# Editing an antibody Fv against an ArsR-type helix-turn-helix protein

The binder covered a patch of helices, strands and loops on its target, a bacterial HTH arsR-type domain-containing protein. An arginine-bearing helix lay on one side of the patch, a proline and other nonpolar residues in the middle, and glutamates toward the other side. All structures and effects described here were predicted by computer and judged at the interface, with nothing measured.

Target: MSPRKCVNLESSESTPVPDRSQDDAELARLAWAIAHPARVRILRLLLAQEACVCGDLVSQLDLAQSTVSQHLKILKESGLVVGEIDGVKTCYGVNPAALRRLRVLIAEF

Starting design: VH: EVQLVESGGGLVQPGGSLRLSCAASGFTSDNYYTNWVRQAPGKGLEWVGEILKYDNTYTTHYAESVKGRFTISRDDSKNSLYLQMNSLKTEDTAVYYCARIDWIWSGGRWSTSEYGPWGQGTTVTVSS VL: DIVMTQTPLSLSVTPGQPASISCKSSQSVLFSASINLLNWVLQKPGQSPQRLIYEASKRSSGVPDRFSGSGSGTDFTLKISRVEAEDVGVYYCMQYYGLFTFGQGTKLEIK

This is the structural model for those sequences.
């Protein structure tokens, strides 16, 4: 088989690209929020449970408390994680709507 | 209990516009999908689009068949959902329903509500 | 889009006999460890749709216990243990793991 020939974007042979600028910005924002191995691991820990995770996520991660707190803040500000106060502790869970939005945006590639 | 009542249907010519309303009561969380579903005469159910609010941000998604022509909005102060339909085609003729599914975060667990409730719908007829 | 395929598309059942409807998704609709994002909806003749089953297996309020849902991931089943005349209508499965999609519907009739 012949190698595939490159397409010149300025030529009439190129395919027009739909304007998806709003979707692209949201995908970039959500993807940025998960672009750290610790934040991916936090999401996996939260998704593995049928209930929210109360208590010390630090014990499940090899990270300082302040670092874990910063990662949780990033995830919460993105909407990927929700927190609920249970006494003096916060319990966390993955926001299914936000995770679904991310899946939908990626799947459109 | 949650109730959804659709209104605003009617007869319109191709290329025309129409605005549907859905009055809602009993919202229990911000993490819910309120959406429009339609049924053309003799056909099955077809999802039209959705609006979701979380963290003070509204996000909309649309079926490809209506993207760019239809706009979903909501007014939480009036517990209302709207469907603005522009550039209507004969293929848009259908009964339009609004419906809801909630994500519920309670007792440290996620669950979902039932999908609905379903009112009688509102009929849109697009014909010359 | 996640494609939902129902079988059969039409079903004729003697009253009192069981019925079974299959729904298959083109990809898994399981969220987290246990929540299948799959609903069953019934539309009786001349009526609006009504909720029947949510989270694949949970009966909606007021739904008789002869209706049961099962399955996980990609394969789901709705069963009616003993069909009654009031069960006539079109049954739809739908998912909301991705953008919402409905199956084609299964028309249940009494013979």
């Amino acid at each position: 088989m012949s190698p595939r020939k490159c397409v010149n974007l300025e030529s009439s042979e190129s395919t027009p690209v739909p304007d998806r600028s709003q979707d692209d910005a949201e995908l970039a924002r959500l993807a940025w929020a998960i672009a750290h191995p610790a934040r991916v691991r936090i999401l996996r820990l939260l998704l593995a449970q049928e209930a929210c995770v109360c208590g010390d996520l630090v014990s499940q991660l090899d990270l300082a408390q302040s670092t874990v707190s910063q990662h949780l803040k990033i995830l919460k500000e993105s909407g990927l994680v929700v927190g609920e106060i249970d006494g003096v502790k916060t319990c966390y869970g993955v926001n299914p709507a936000a995770l679904r939005r991310l899946r939908v945006l990626i799947a459109e590639f | 209990e949650v109730q959804l009542v659709e209104s605003g249907g009617g007869l319109v010519q191709p290329g025309g516009s129409l605005r549907l309303s859905c009055a809602a009561s009993g919202f229990t969380s911000d993490n819910y999908y309120t959406n429009w579903v339609r049924q053309a005469p003799g056909k099955g159910l077809e999802w039209v689009g959705e609006i979701l609010k979380y963290d003070n941000t509204y996000t909309t998604h649309y079926a490809e068949s209506v993207k760019g022509r239809f706009t979903i909005s909501r007014d939480d102060s009036k517990n209302s959902l709207y469907l603005q339909m522009n550039s209507l085609k004969t293929e848009d003729t259908a009964v339009y329903y609004c419906a809801r599914i909630d994500w519920i975060w309670s007792g440290g667990r996620w669950s979902t509500s039932e999908y609905g409730p379903w009112g009688q719908g509102t009929t849109v007829t697009v014909s010359s | 889009d996640i494609v939902m395929t129902q079988t059969p598309l039409s079903l004729s059942v003697t009253p009192g006999q069981p019925a079974s409807i299959s729904c298959k998704s083109s990809q898994s609709v399981l969220f987290s460890a246990s929540i299948n994002l799959l609903n069953w909806v019934l539309q009786k003749p001349g009526q609006s749709p009504q909720r029947l089953i949510y989270e694949a297996s949970k009966r909606s309020s007021g739904v008789p216990d002869r209706f049961s849902g099962s399955g996980s991931g990609t394969d789901f089943t709705l069963k009616i243990s003993r069909v009654e005349a009031e069960d006539v209508g079109v049954y739809y499965c739908m998912q909301y793991y991705g953008l919402f999609t409905f199956g084609q519907g299964t028309k249940l009739e009494i013979k």

Binder residues are labelled VH or VL and numbered sequentially along each chain. Each variant was made from, and compared with, the working design, the best one so far. Its edits were carried forward only where stated.

## Tryptophan in place of VH Tyr33, valine in place of VH Glu50

VH Tyr33 rested against target Ala97 and Arg100, and VH Glu50 formed a salt bridge with the same arginine. With tryptophan and valine there, computed binding went down. The complex could not be modelled reliably. Valine cannot form a salt bridge, a plausible cost, but either edit could have been responsible.

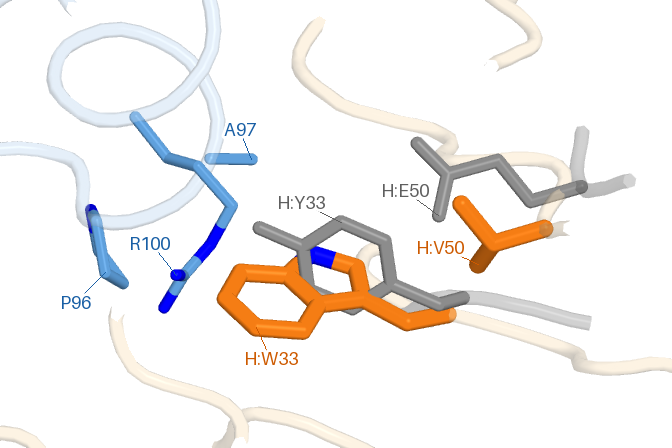
Tryptophan in place of VH Tyr33 and valine in place of VH Glu50, with old side chains gray, new ones orange, and target Pro96, Ala97 and Arg100 blue. The close-ups each come from a single predicted structure, whose polar contacts are dashed; only those that persist from model to model count as bonds in the text.

## Alanine in place of VH Tyr33, tyrosine in place of VH Glu50, phenylalanine in place of VH Arg109

The same two partners of target Arg100 changed along with VH Arg109, which touched target Ala51 and held target Glu50 through a salt bridge and a hydrogen bond to its backbone. This variant ranked lower. Its placement was uncertain, so the loss of charge pairing remained only a possible explanation.

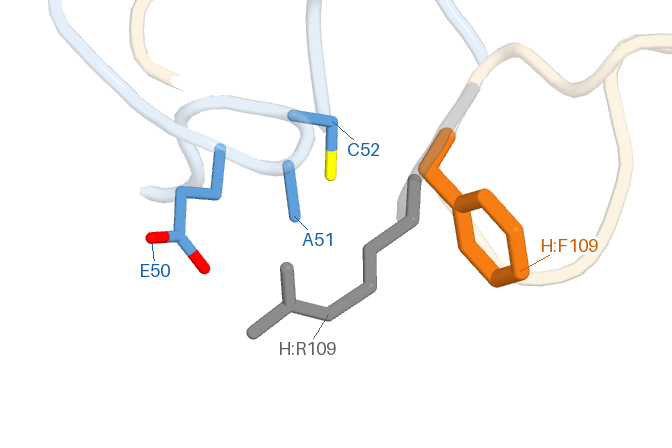
Phenylalanine in place of VH Arg109, with target Glu50, Ala51 and Cys52.

## Methionine in place of VH Trp103, tryptophan in place of VL Ser32

VH Trp103 lay against target Pro96, and VL Ser32 against target Leu47. Methionine and tryptophan made a poorer predicted binder, with no dependable pose. Losing a ring beside the proline or crowding the serine's site might have been to blame.

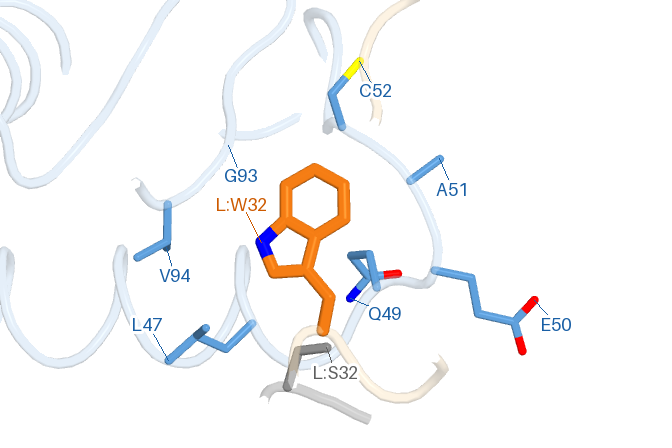
Tryptophan in place of VL Ser32, with target residues including Leu47, Glu50 and Val94.

## Phenylalanine in place of VL Leu37

VL Leu37 had no consistent contact with the target. With phenylalanine, computed binding went up, and this variant became the working design. The ring reached target Pro96, although VH Arg109 stopped packing against target Glu50. Aromatic faces pair well with proline rings, which probably explained the gain.

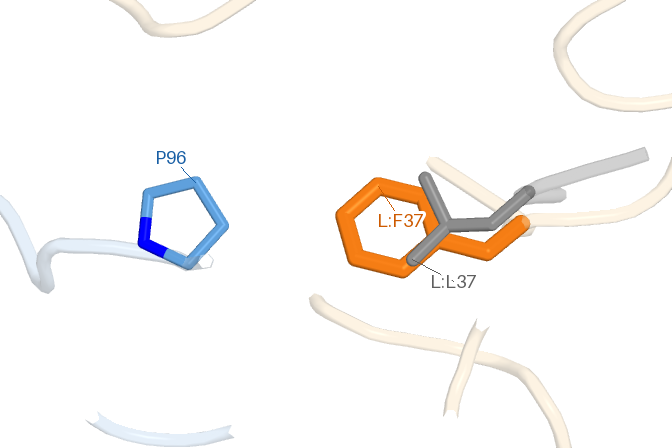
Phenylalanine in place of VL Leu37, with target Pro96.

## Aspartate in place of VH Glu50

This edit shortened VH Glu50, the salt-bridge partner of target Arg100, by one carbon. The ranking stayed about the same. Aspartate kept the bridge, suggesting that charge mattered more than reach.

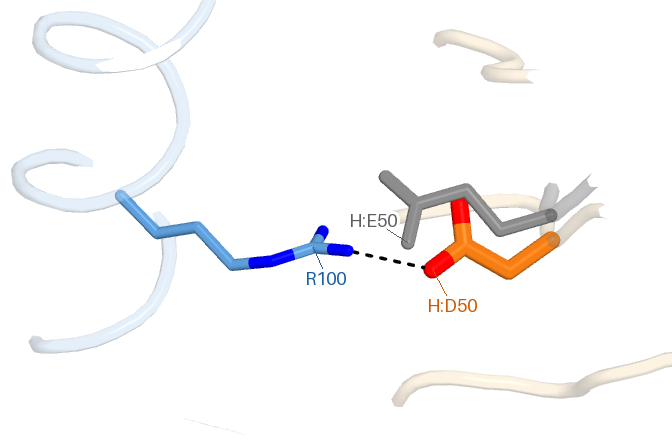
Aspartate in place of VH Glu50, with target Arg100.

## Valine in place of VH Thr59

VH Thr59 leaned on target Arg101. Valine left computed binding essentially unchanged. It made the same contact, probably because the two side chains are so alike in shape. A new hydrogen bond between VL Ser34 and target Glu50 brought no evident benefit.

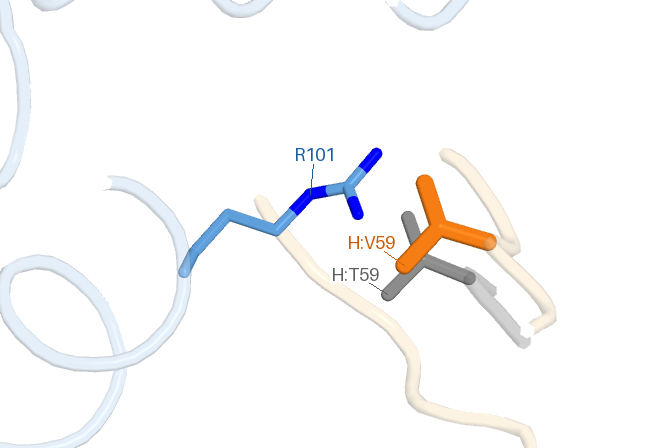
Valine in place of VH Thr59, with target Arg101.

## Proline in place of VL Phe31

VL Phe31 sat among target Leu47, Val94 and Pro96. The proline variant was predicted to bind far worse, and its position on the target was unresolved. Proline probably could not cover this nonpolar patch, and its constrained backbone may have distorted the binder's loop.

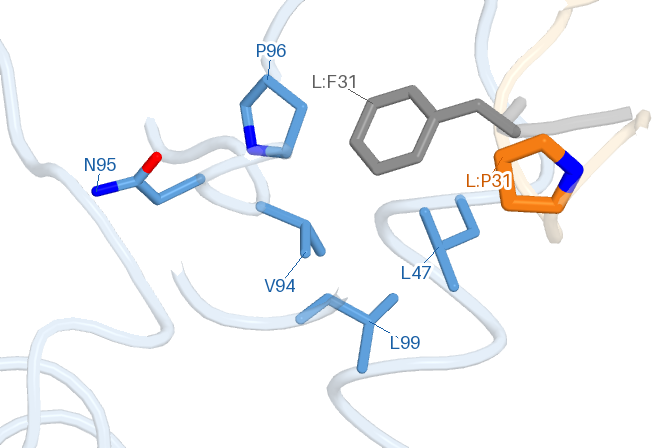
Proline in place of VL Phe31, overlaid on the working design's pose, with target residues including Leu47, Val94 and Pro96.

## Arginine in place of VL Phe31, glycine in place of VL Ser34

Here the ring on that nonpolar patch gave way to arginine, while VL Ser34, which touched target Glu50, lost its side chain. The result ranked lower, and no trustworthy contacts could be read. As with proline, losing the ring was a likely cause, though glycine may have contributed.

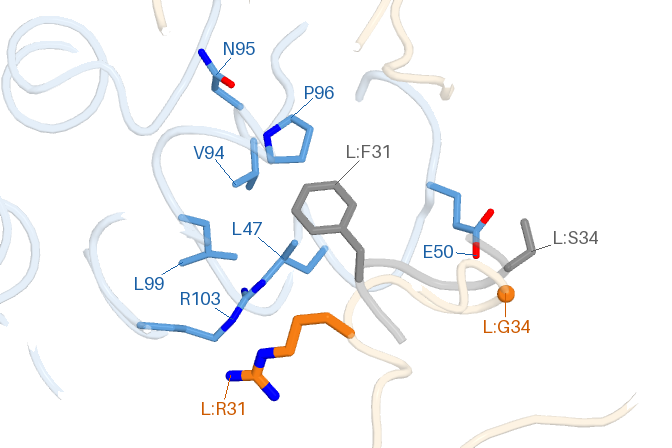
Arginine in place of VL Phe31 and glycine in place of VL Ser34, with target residues including Leu47, Glu50, Val94 and Pro96.

## Aspartate in place of both VH Glu50 and VH Leu52

VH Glu50 paired with target Arg100, which VH Leu52 only grazed. The double-aspartate variant was a better predicted binder, and both edits entered the working design. Each aspartate formed a salt bridge with that arginine, and VH Tyr54 gained contact with target Ala97. Because VH Asp50 alone had made little difference, the gain probably came from VH Asp52, perhaps helped by its shorter neighbour. Arginine's broad charged group can engage two carboxylates at once.

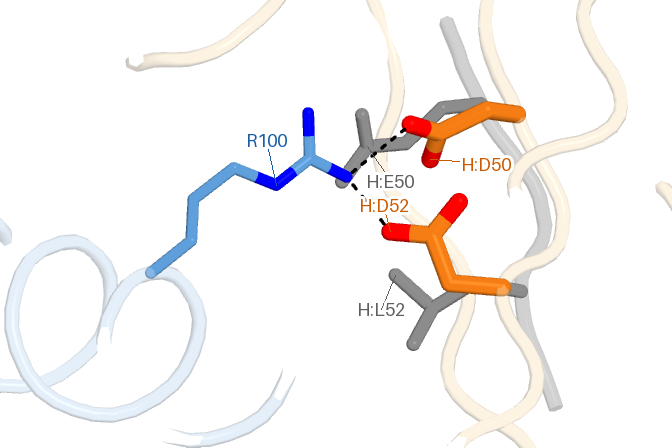
Aspartates in place of VH Glu50 and VH Leu52, with target Arg100.

## Tyrosine in place of VH Trp105, arginine in place of VH Gly108, asparagine in place of VH Arg109

VH Trp105 spread over target Cys52, Val82, Glu84, Tyr92 and Gly93, hydrogen-bonding to the glutamate. VH Gly108 shared a backbone hydrogen bond with target Cys52, and VH Arg109 brushed target Glu50 and Ala51. With the three edits, computed binding went down.

VH Tyr105 packed only against target Val82, and VH Tyr54 lost target Ala97. VH Arg108 kept the backbone bond and added a salt bridge to target Asp86, while VH Asn109 stayed peripheral. Elsewhere, VH Asp55 paired with target Arg29, and VL Phe100 met target Arg100. Reduced coverage of the strands may have outweighed these gains, but no edit was tested alone.

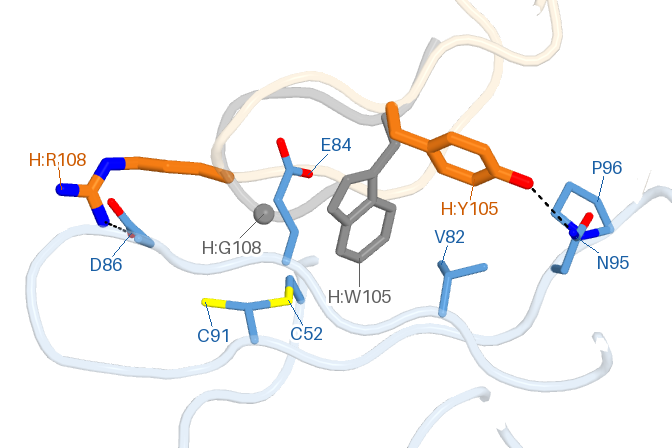
Tyrosine in place of VH Trp105 and arginine in place of VH Gly108, with target residues including Cys52, Val82, Glu84 and Asp86.

## Proline in place of VH Asp55

In the working design, VH Asp55 had no stable partner on the target. The proline variant was predicted to bind worse, despite a new contact with target Gly79. The contacts did not explain the drop.

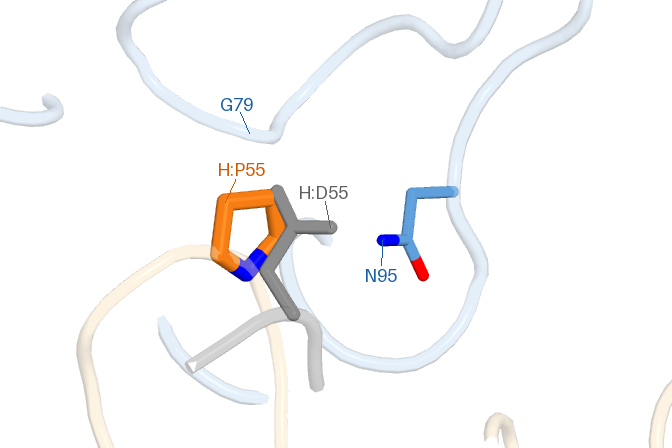
Proline in place of VH Asp55, with target Gly79 and Asn95.

## Histidine in place of VH Trp110

VH Trp110 covered target Val82, Val94, Asn95 and Pro96 and hydrogen-bonded to the backbone of target Val94. The histidine variant ranked lower. Its smaller ring made no lasting contact, and the binder shifted: VL Phe31 traded target Val94 for Leu99, and VL Phe37 lost target Pro96. VH Trp105 reached that proline instead, and VH Asp55 paired with target Arg29. VH Trp110 therefore seemed to anchor the surrounding interface.

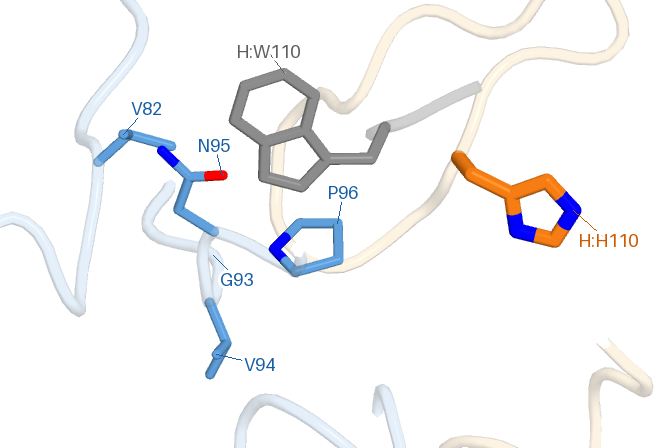
Histidine in place of VH Trp110, with target Val82, Gly93, Val94, Asn95 and Pro96.

## Phenylalanine in place of VH Trp103

This edit put a smaller aromatic ring where VH Trp103 met target Pro96. Computed binding went up, and the edit was carried forward. Phenylalanine kept the proline contact, while VH Trp105 gained one with target Cys91. The smaller ring may have let the loop settle against the strands.

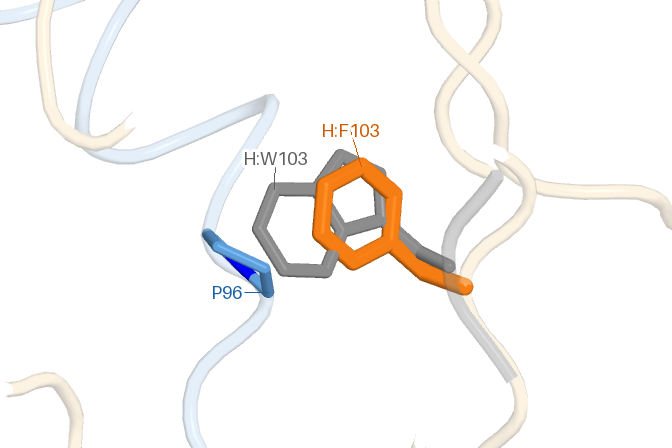
Phenylalanine in place of VH Trp103, with target Pro96.

## Serine in place of VH Asp55, phenylalanine in place of VH Trp105, lysine in place of VH Ser106

VH Trp105 now lay across target Val82, Cys91, Tyr92 and Gly93. VH Asp55 only skimmed target Gly79 and Asn95, as VH Ser106 did target Glu84. The variant ranked higher and became the working design.

VH Phe105 kept the strand contacts and added target Glu84, while the serine and lysine remained marginal. Hydrogen bonds appeared between VH Thr57 and target Arg29, and between the VH Gly108 backbone and target Glu84. A better ring fit or more favorable charge could have helped, but the edits' shares could not be separated.

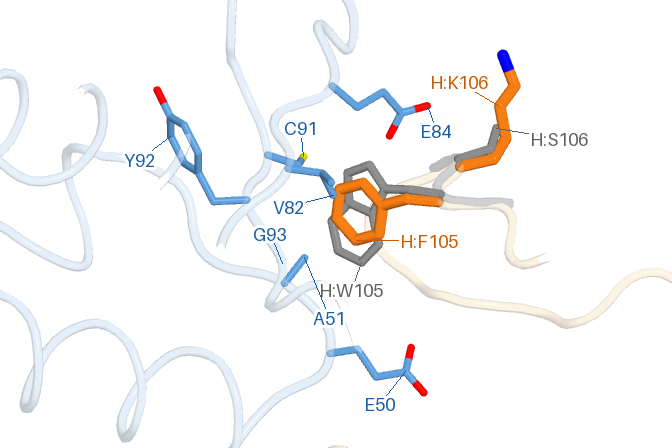
Phenylalanine in place of VH Trp105 and lysine in place of VH Ser106, with target residues including Val82, Glu84, Cys91 and Tyr92.

## The design as a whole

The best design carried VL Phe37 and VH Asp50, Asp52, Ser55, Phe103, Phe105 and Lys106. It was predicted to bind far better than the start, with a confidently modelled interface.

Final design: VH: EVQLVESGGGLVQPGGSLRLSCAASGFTSDNYYTNWVRQAPGKGLEWVGDIDKYSNTYTTHYAESVKGRFTISRDDSKNSLYLQMNSLKTEDTAVYYCARIDFIFKGGRWSTSEYGPWGQGTTVTVSS VL: DIVMTQTPLSLSVTPGQPASISCKSSQSVLFSASINFLNWVLQKPGQSPQRLIYEASKRSSGVPDRFSGSGSGTDFTLKISRVEAEDVGVYYCMQYYGLFTFGQGTKLEIK

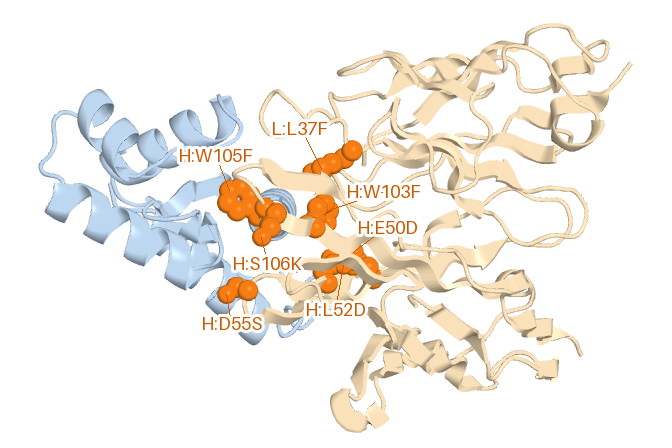
The whole final complex, with the target pale blue, the binder pale orange, and side chains that differ from the start as orange spheres.

## What this target wants from a binder

The predictions favored aromatic rings around target Pro96: tryptophan at VH 110 and phenylalanine at VH 103, VL 31 and VL 37. They also favored a ring at VH 105 that spanned the target's strands, as tryptophan and phenylalanine did. On the helix, target Arg100 was best served by acidic side chains at both VH 50 and VH 52, with VH Tyr33 alongside, while either threonine or valine at VH 59 suited target Arg101.

The predictions argued against proline at VH 55 and especially VL 31, and against histidine at VH 110. Less certainly, because other edits came with them, they disfavored arginine at VL 31, tryptophan at VL 32, methionine at VH 103, tyrosine at VH 105, and giving up VH Tyr33 together with the acid at VH 50.